# Side-chain replacements in a minibinder against an S24/S26 peptidase-domain protein

Target, a peptidase S24/S26A/S26B/S26C domain-containing protein from unclassified Eubacteriales (possibly a single domain of it): MEKKQIPLAELWPLMKEQIELGKTVVFSPKGTSMLPLIRQNVDKVVLKKAPNKLKKYDLPLYLRKNGQFVLHRVVGIEKSGYVMCGDNQFEREHGIKNEQILALACGVYRENEYLSFDDKKYVNYCKKQVLKKRFYGVYIRIVRFASKIKHKITDKEK

Starting binder, 72 residues: DEYIEELREILELYNEAANIIIELAKAGKTGWSFNMYGFELVVNFDDGSSIIVKSPEALRELLRELREEMRR

Computed backbone of the complex, before any changes:
């Protein structure tokens, strides 16, 4: 059944009220940038009040200067601000300031089960995701190199 | 105004219900699960039955049942 979609910009002020009362809010994020952790339209994310300072691997909801709401992982911290990247992406976003941070994800609800972000399995997932991105870059370079060698061999046999 | 206030009430009730269901799941009480389609909350039960909660009144009834289960 197709449902009326309400933009997050209209919902956020109401969600913020709940968070300021010390409550958590639950929502279903759109997009595939946080796969495999968060499946769009299926999984629910639990948001809480953000701390004054984020840590590496934190998953905040933040507001880009263009007004876009984004849920991506802190992969680094620089003098210019936080460095963000989606779990299903490789492009880094630099210069995200504390003022842009709206909330912090603290868990995911999937198929009658809740994964707390305090769980050691989740912490290990975060480390693995960051490492996986490094290896993907290396892997792509290796694949391109192997393809280059294959073309050289094929050309000589002609 | 009236739209925004209705939206606020629905969001508050939905959010409370979702959080209670999550707390029940943490406590091993998994007879409750849910999906959200727009503002329609679908609650599924272990016996295969389900309800579609479309109104603040229906959400308040659901919350009463969830709060009772929390206390058991």
């Amino acid at each position: 059944m197709e449902k009326k979609q309400i933009p997050l910009a209209e919902l956020w002020p109401l969600m913020k009220e709940q968070i300021e009362l010390g409550k958590t809010v639950v929502f279903s994020p759109k997009g595939t940038s946080m796969l495999p952790l968060i499946r769009q339209n299926v999984d629910k994310v639990v948001l809480k009040k953000a701390p004054n300072k984020l840590k590496k691997y934190d998953l905040p909801l933040y507001l880009r200067k263009n007004g876009q709401f984004v849920l991506h992982r802190v992969v680094g911290i620089e003098k210019s601000g936080y460095v963000m990247c989606g779990d299903n992406q490789f492009e880094r976003e630099h210069g995200i300031k504390n003022e842009q941070i709206l909330a912090l994800a603290c868990g995911v609800y999937r198929e009658n089960e809740y994964l707390s972000f305090d769980d050691k399995k989740y912490v290990n997932y975060c480390k693995k995701q960051v490492l996986k991105k490094r290896f993907y870059g290396v892997y792509i370079r290796i694949v391109r190199f192997a393809s280059k060698i294959k073309h050289k061999i094929t050309d000589k046999e002609k | 105004d009236e739209y925004i206030e209705e939206l606020r009430e629905i969001l508050e009730l939905y959010n409370e219900a979702a959080n209670i269901i999550i707390e029940l799941a943490k406590a091993g009480k998994t007879g409750w699960s849910f999906n959200m389609y727009g503002f329609e909350l679908v609650v599924n039960f272990d016996d295969g039955s389900s309800i579609i909660v479309k109104s603040p009144e229906a959400l308040r009834e659901l919350l009463r049942e969830l709060r009772e289960e929390m206390r058991r």

The site spanned a target helix carrying Leu14 and Glu17, the segment Thr24–Val26, strand residues Lys44, Tyr109 and Tyr114, and Lys3 near the N terminus. The binder met it with its first helix and two strands. All structures and effects on binding came from computational prediction, not laboratory testing.

Each step was compared with the template, the best design up to that point. Every replacement was in the binder.

## The first helix

In step 1, with p.Leu7Phe, p.Arg8Met and p.Glu12Lys introduced, the predicted verdict for binding was impairment. Binder Leu7 and Arg8 had rested on target Leu14, and Arg8 had formed a salt bridge with target Glu17, near the like charge of binder Glu12. The variant could not be placed reliably. Losing the bridge or crowding Leu14 may have outweighed any relief of repulsion.

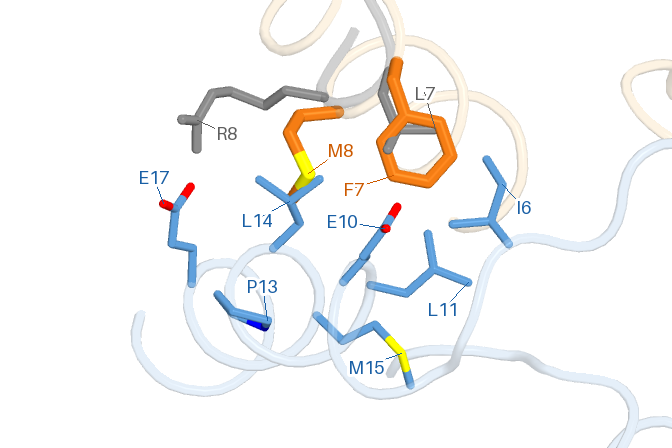
p.Leu7Phe and p.Arg8Met near target Leu14 and Glu17, overlaid on the template's pose, with old side chains gray, new ones orange and target residues blue. Each close-up shows one of several predicted models, with close polar atoms joined by dashes; the text goes by what most predictions agree on, which may be fewer bonds.

When p.Asn19His and p.Ile51Val were made in step 2, predicted binding went up. Binder Asn19 had hydrogen-bonded to the side chain and backbone of target Thr24. Histidine kept the side-chain bond and added packing on target Val25, suggesting that a polar ring suited this partly hydrophobic spot. Binder position 51 made no lasting contact in either form. Both replacements entered the template.

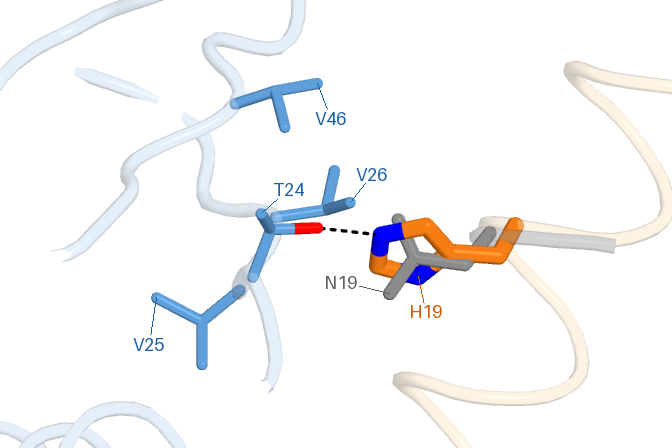
p.Asn19His beside target Thr24, Val25 and Val26.

Against this baseline, step 3's p.His19Asn, p.Ile20Thr, p.Ala25Pro and p.Trp32Tyr sharply lowered predicted affinity. No dependable pose emerged. In the template, binder His19 had engaged target Thr24 and Val25, Ala25 and the Trp32 backbone had met target Tyr109, and Ile20 had lacked a steady partner. Proline, which disrupts helical hydrogen bonding, was a plausible but unisolated cause.

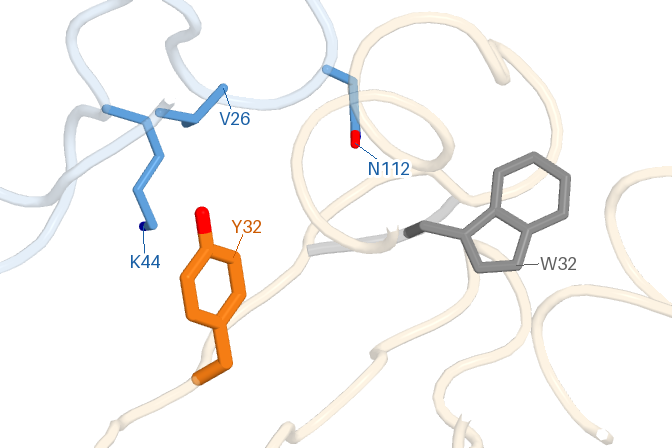
p.Trp32Tyr near target Val26, Lys44 and Asn112, overlaid on the template's pose.

For p.Leu7Met, p.Arg8Ala, p.Ala18Leu and p.Ala25Gln in step 4, the computed verdict was severe impairment. Again the pose was uncertain. Binder Leu7 had contacted target Ile6, Leu11 and Leu14, and alanine could not reproduce Arg8's salt bridge. Binder Ala18 and Ala25 had lain against target Val26 and Tyr109, where larger side chains may not have fitted.

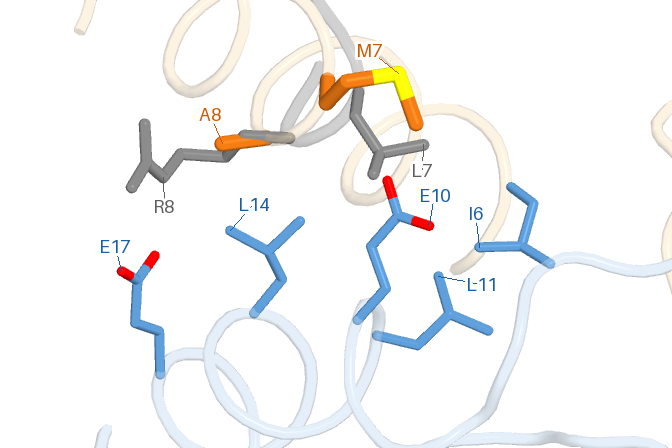
p.Leu7Met and p.Arg8Ala near target Ile6, Leu14 and Glu17, overlaid on the template's pose.

With p.Tyr3His and p.Ile21Leu made in step 5, modelled binding went down. Binder Tyr3 had hydrogen-bonded to target Glu10, and Ile21 had packed against target Tyr109. Histidine's shorter reach or leucine's different branching could have mattered, but no reliable pose was available to tell.

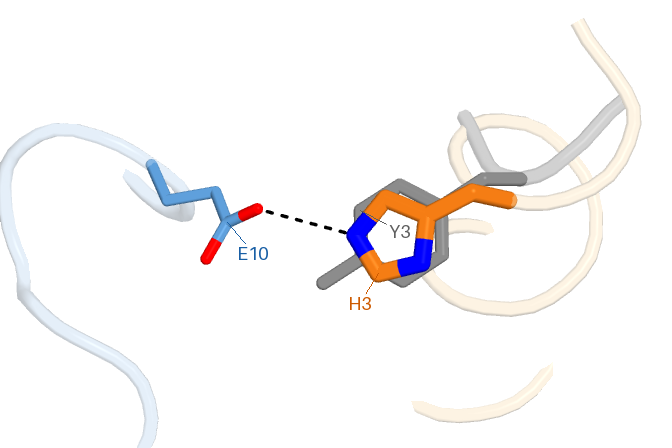
p.Tyr3His near target Glu10.

## The helix and the adjoining strand

Relative to the template, p.Leu11Tyr and p.Tyr37Arg in step 6 raised predicted affinity. Tyrosine at binder position 11 preserved leucine's packing on target Leu14 and Met15 and added a hydrogen bond to the backbone of target Val26. A hydrophobic ring with a polar tip apparently served both surfaces. Binder Arg37 kept tyrosine's contact with target Lys3 but lost that with Gln5. Both were carried forward.

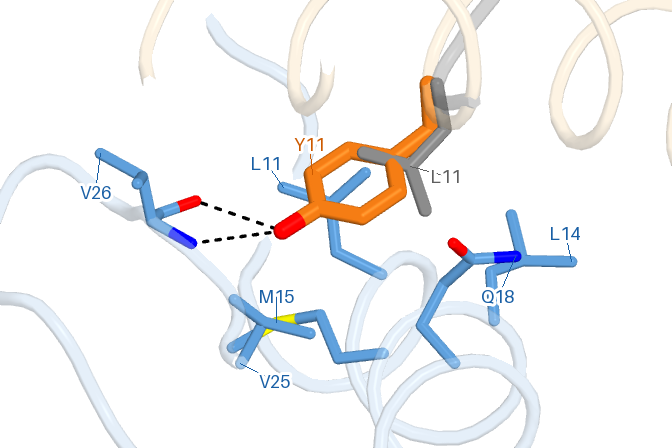
p.Leu11Tyr among target Leu14, Met15 and Val26.

When step 7 introduced p.Ile4Met, p.Ala17Ile and p.Ser33Gln, the predicted verdict was improvement. Binder Met4 reached target Leu14, which isoleucine had not steadily done, probably because methionine is longer and more flexible. Binder position 17 remained without a partner, and position 33 still only grazed target Asn112. All three were retained, their separate contributions unknown.

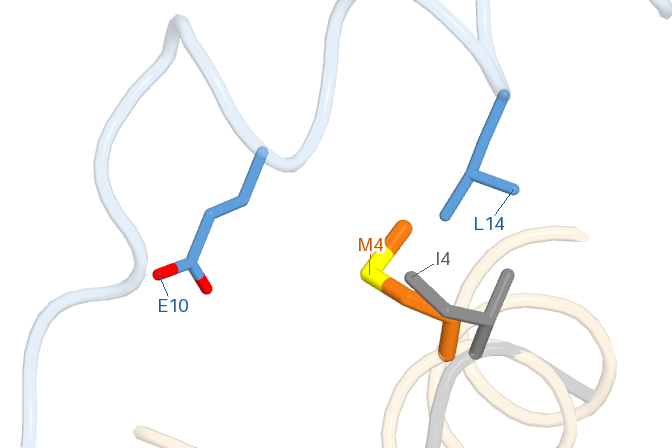
p.Ile4Met near target Glu10 and Leu14.

On making p.Ile21Val and p.Phe39Trp in step 8, computed binding fell steeply. Binder Val21 still met target Tyr109, but Trp39 lost phenylalanine's contact with target Ile6. The binder shifted, and its Phe34 lost a backbone hydrogen bond to target Lys44. The bulkier ring or the shorter helix residue may have unsettled the fit.

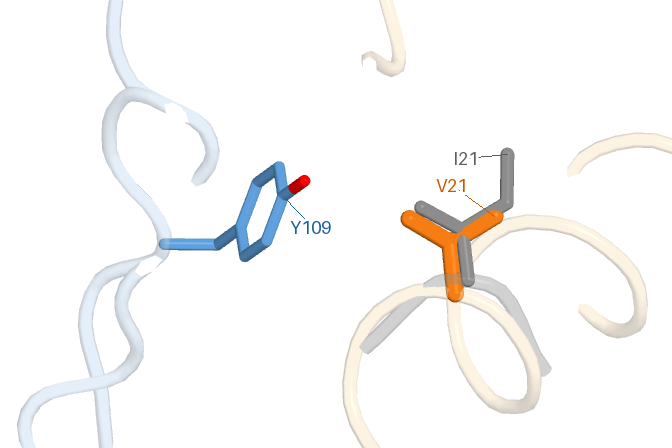
p.Ile21Val against target Tyr109.

With the template as baseline, p.Tyr14His and p.Gln33Arg in step 9 greatly lowered expected affinity. Binder Tyr14 had covered target Val26, whereas the smaller, more polar histidine found no stable partner. Binder Arg33 lost glutamine's marginal contact with target Asn112. Packing by binder Tyr3, Leu7 and Phe39 also diminished, suggesting a wider loosening.

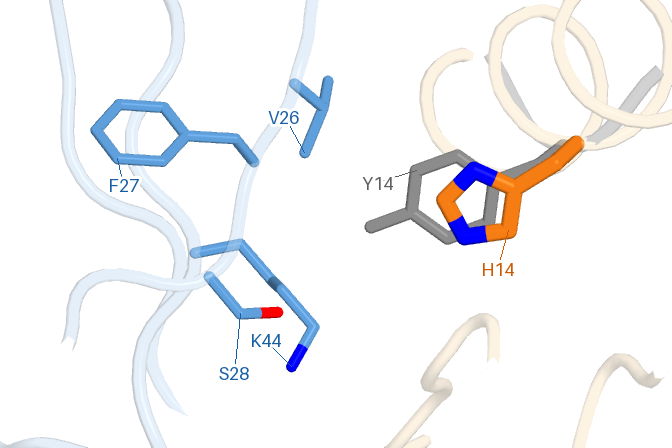
p.Tyr14His near target Val26, Phe27 and Lys44.

In step 10, p.Leu7Ala, p.Arg8Ser, p.Ala25Asn and p.Arg37Tyr drew a predicted verdict of marked impairment. Of leucine's target partners Ile6, Glu10, Leu11 and Leu14, binder Ala7 kept only Leu14. Binder Ser8 hydrogen-bonded to target Glu17 but gave up the salt bridge and packing on Leu14. Added contacts from binder Asn25 to target Asn112, and from Tyr37 to target Lys3 and Lys4, apparently could not offset this thinner cover of the helix.

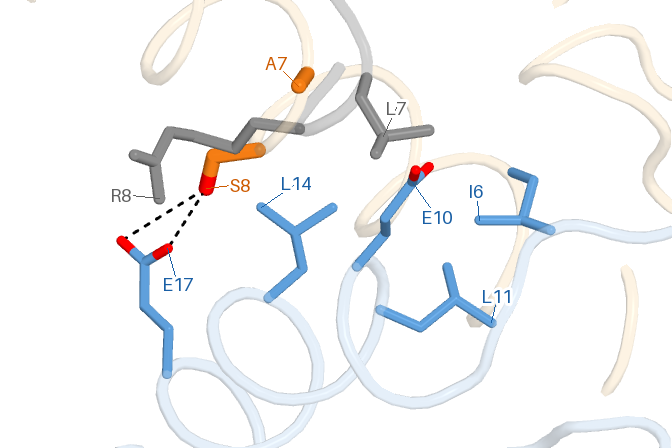
p.Leu7Ala and p.Arg8Ser facing target Ile6, Leu11, Leu14 and Glu17.

When p.Met4Ile, p.Leu7Arg, p.Trp32Phe and p.Arg37Lys were made in step 11, predicted binding dropped substantially. Binder Ile4 no longer reached target Leu14, and Arg7 traded hydrophobic packing for a salt bridge with target Glu10. Binder Phe32 kept the backbone bond to target Tyr109, while Lys37 gained a bridge to target Glu2, but Tyr11 lost its bond to target Val26. Exposed ion pairs seemed poor compensation for buried contacts.

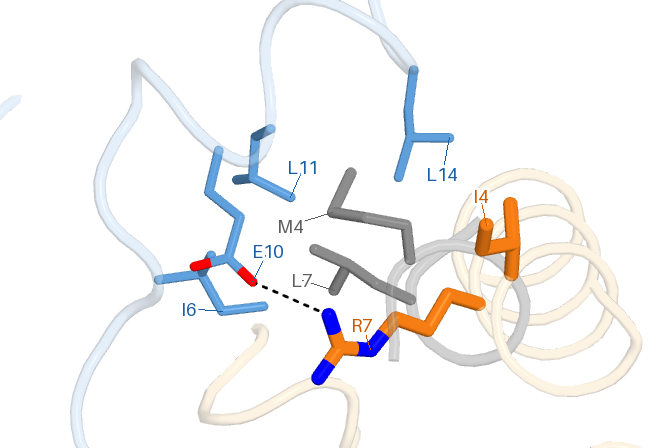
p.Leu7Arg and p.Met4Ile near target Ile6, Glu10, Leu11 and Leu14.

Compared with the template, step 12's p.Tyr11Leu and p.Arg37Tyr lowered modelled affinity. Binder Leu11 kept target Leu14 but lost Met15 and the bond to Val26, while Tyr37 regained target Lys3 and Gln5. This reversal of step 6 pointed to the value of binder Tyr11, without isolating it.

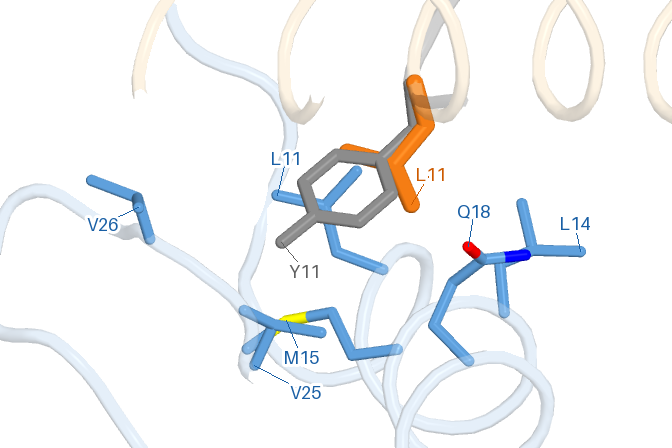
p.Tyr11Leu among target Leu14, Met15 and Val26.

## The loops and the interface rim

Once step 13 introduced p.Ala18Ser, p.Ile21Leu and p.Phe39Glu, the computed verdict was strong impairment. Binder Ser18 and Leu21 kept their contacts with target Val26 and Tyr109, respectively, but Glu39 left target Ile6 and the binder moved. A carboxylate was presumably a poor match for that hydrophobic side chain.

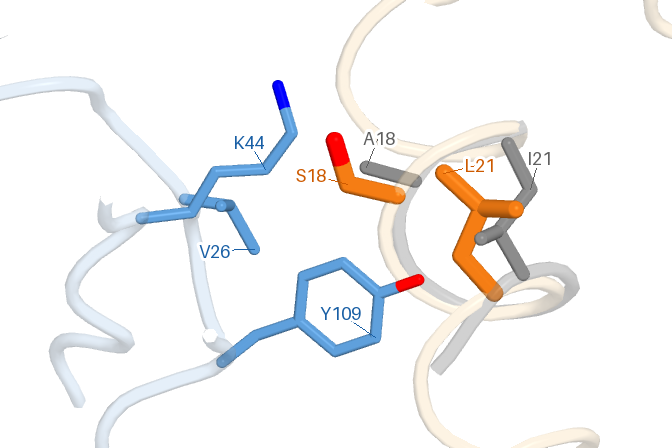
p.Ala18Ser and p.Ile21Leu near target Val26 and Tyr109.

With p.Glu12Ala, p.Arg37Gly and p.Asp46Leu made in step 14, expected binding went down considerably. Binder Ala12 removed the like charge near target Glu17, while positions 37 and 46 still only brushed target Lys4 and Asn112. Binder Tyr14 lost target Val26. The local contacts explained little, although glycine may have destabilized the binder's strand.

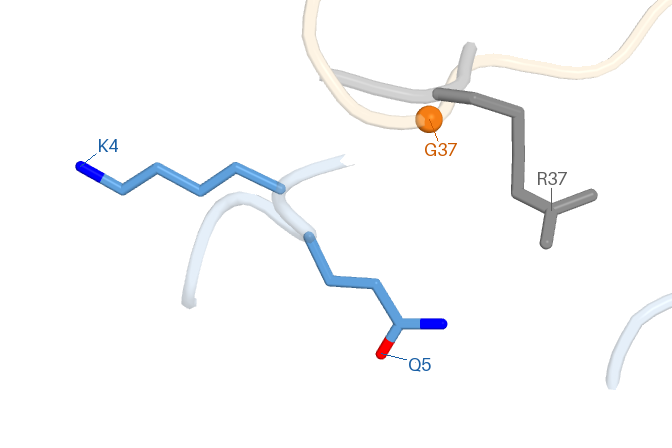
p.Arg37Gly near target Lys4 and Gln5.

Taking the template as baseline, p.Trp32Tyr, p.Arg37Tyr, p.Phe39Met and p.Asp46Pro in step 15 raised predicted affinity. Binder Tyr32 preserved the backbone bond to target Tyr109. Tyr37 packed on target Lys3 and Gln5, where arginine had only skimmed Lys4, and its ring probably suited their aliphatic stems better. Binder Met39 touched target Ile6 more lightly than phenylalanine had, Pro46 made no steady contact, and Phe34 gained target Val26. All four were kept. Tyr37 had also appeared in poorer variants, so it was no guarantee of a gain.

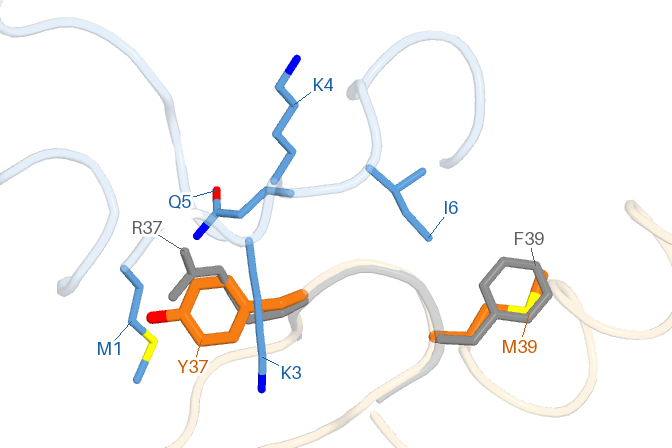
p.Arg37Tyr and p.Phe39Met beside target Lys3, Gln5 and Ile6.

For p.Glu12Ser and p.Gly31Gln in step 16, the predicted verdict was impairment. Binder Ser12 removed the like-charge pairing with target Glu17 and only grazed Gln18. Binder Gln31 met target Asn112 more fully than glycine had, but Phe34 lost target Val26. The loop may have needed glycine's flexibility, though the contacts did not settle this.

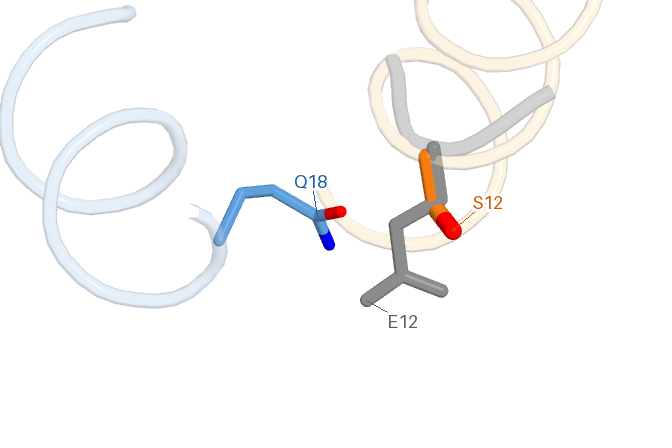
p.Glu12Ser near target Gln18.

## What the target wants from a binder

The step 15 design was the best overall, with a confidently modelled interface and far better predicted binding than the starting binder.

Final binder: DEYMEELREIYELYNEIAHIIIELAKAGKTGYQFNMYGMELVVNFPDGSSVIVKSPEALRELLRELREEMRR

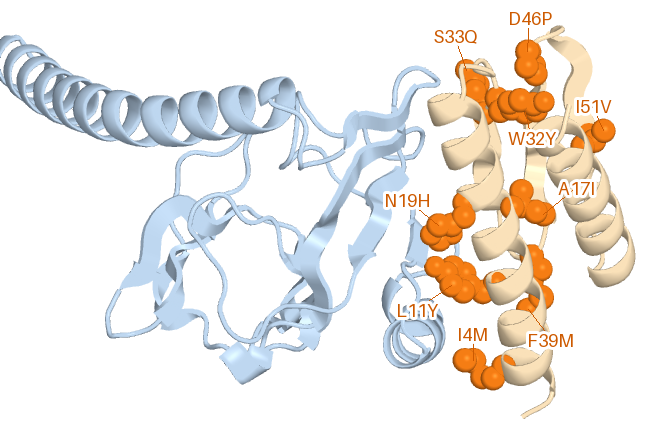
The final complex, with the target pale blue, the binder pale orange and side chains differing from the start as orange spheres.

The predictions favored hydrophobic cover of target Leu14 by binder Met4, Leu7 and Tyr11, flanked by Tyr3 bonding to target Glu10 and Arg8 pairing with target Glu17. Along target Thr24–Val26, they favored hydrogen-bonding side chains at binder Tyr11, Asn15 and His19, with nonpolar packing from Tyr14, Ala18 and Phe34. Binder Ile21 and Ile22 covered target Tyr109, backbone bonds at binder positions 32 and 34 held target Tyr109 and Lys44, and binder Tyr37 and Glu40 supplied a ring and a countercharge for target Lys3.

Variants that the predictions disfavored changed binder Leu7, Arg8 or Ile21, replaced Tyr14 with histidine, put proline in the helix or glycine in the strand, or placed tryptophan or glutamate at position 39. No variant that removed binder Glu12 came out ahead, despite its like-charged neighbor. Because every step combined replacements, these preferences remained inferences about individual positions.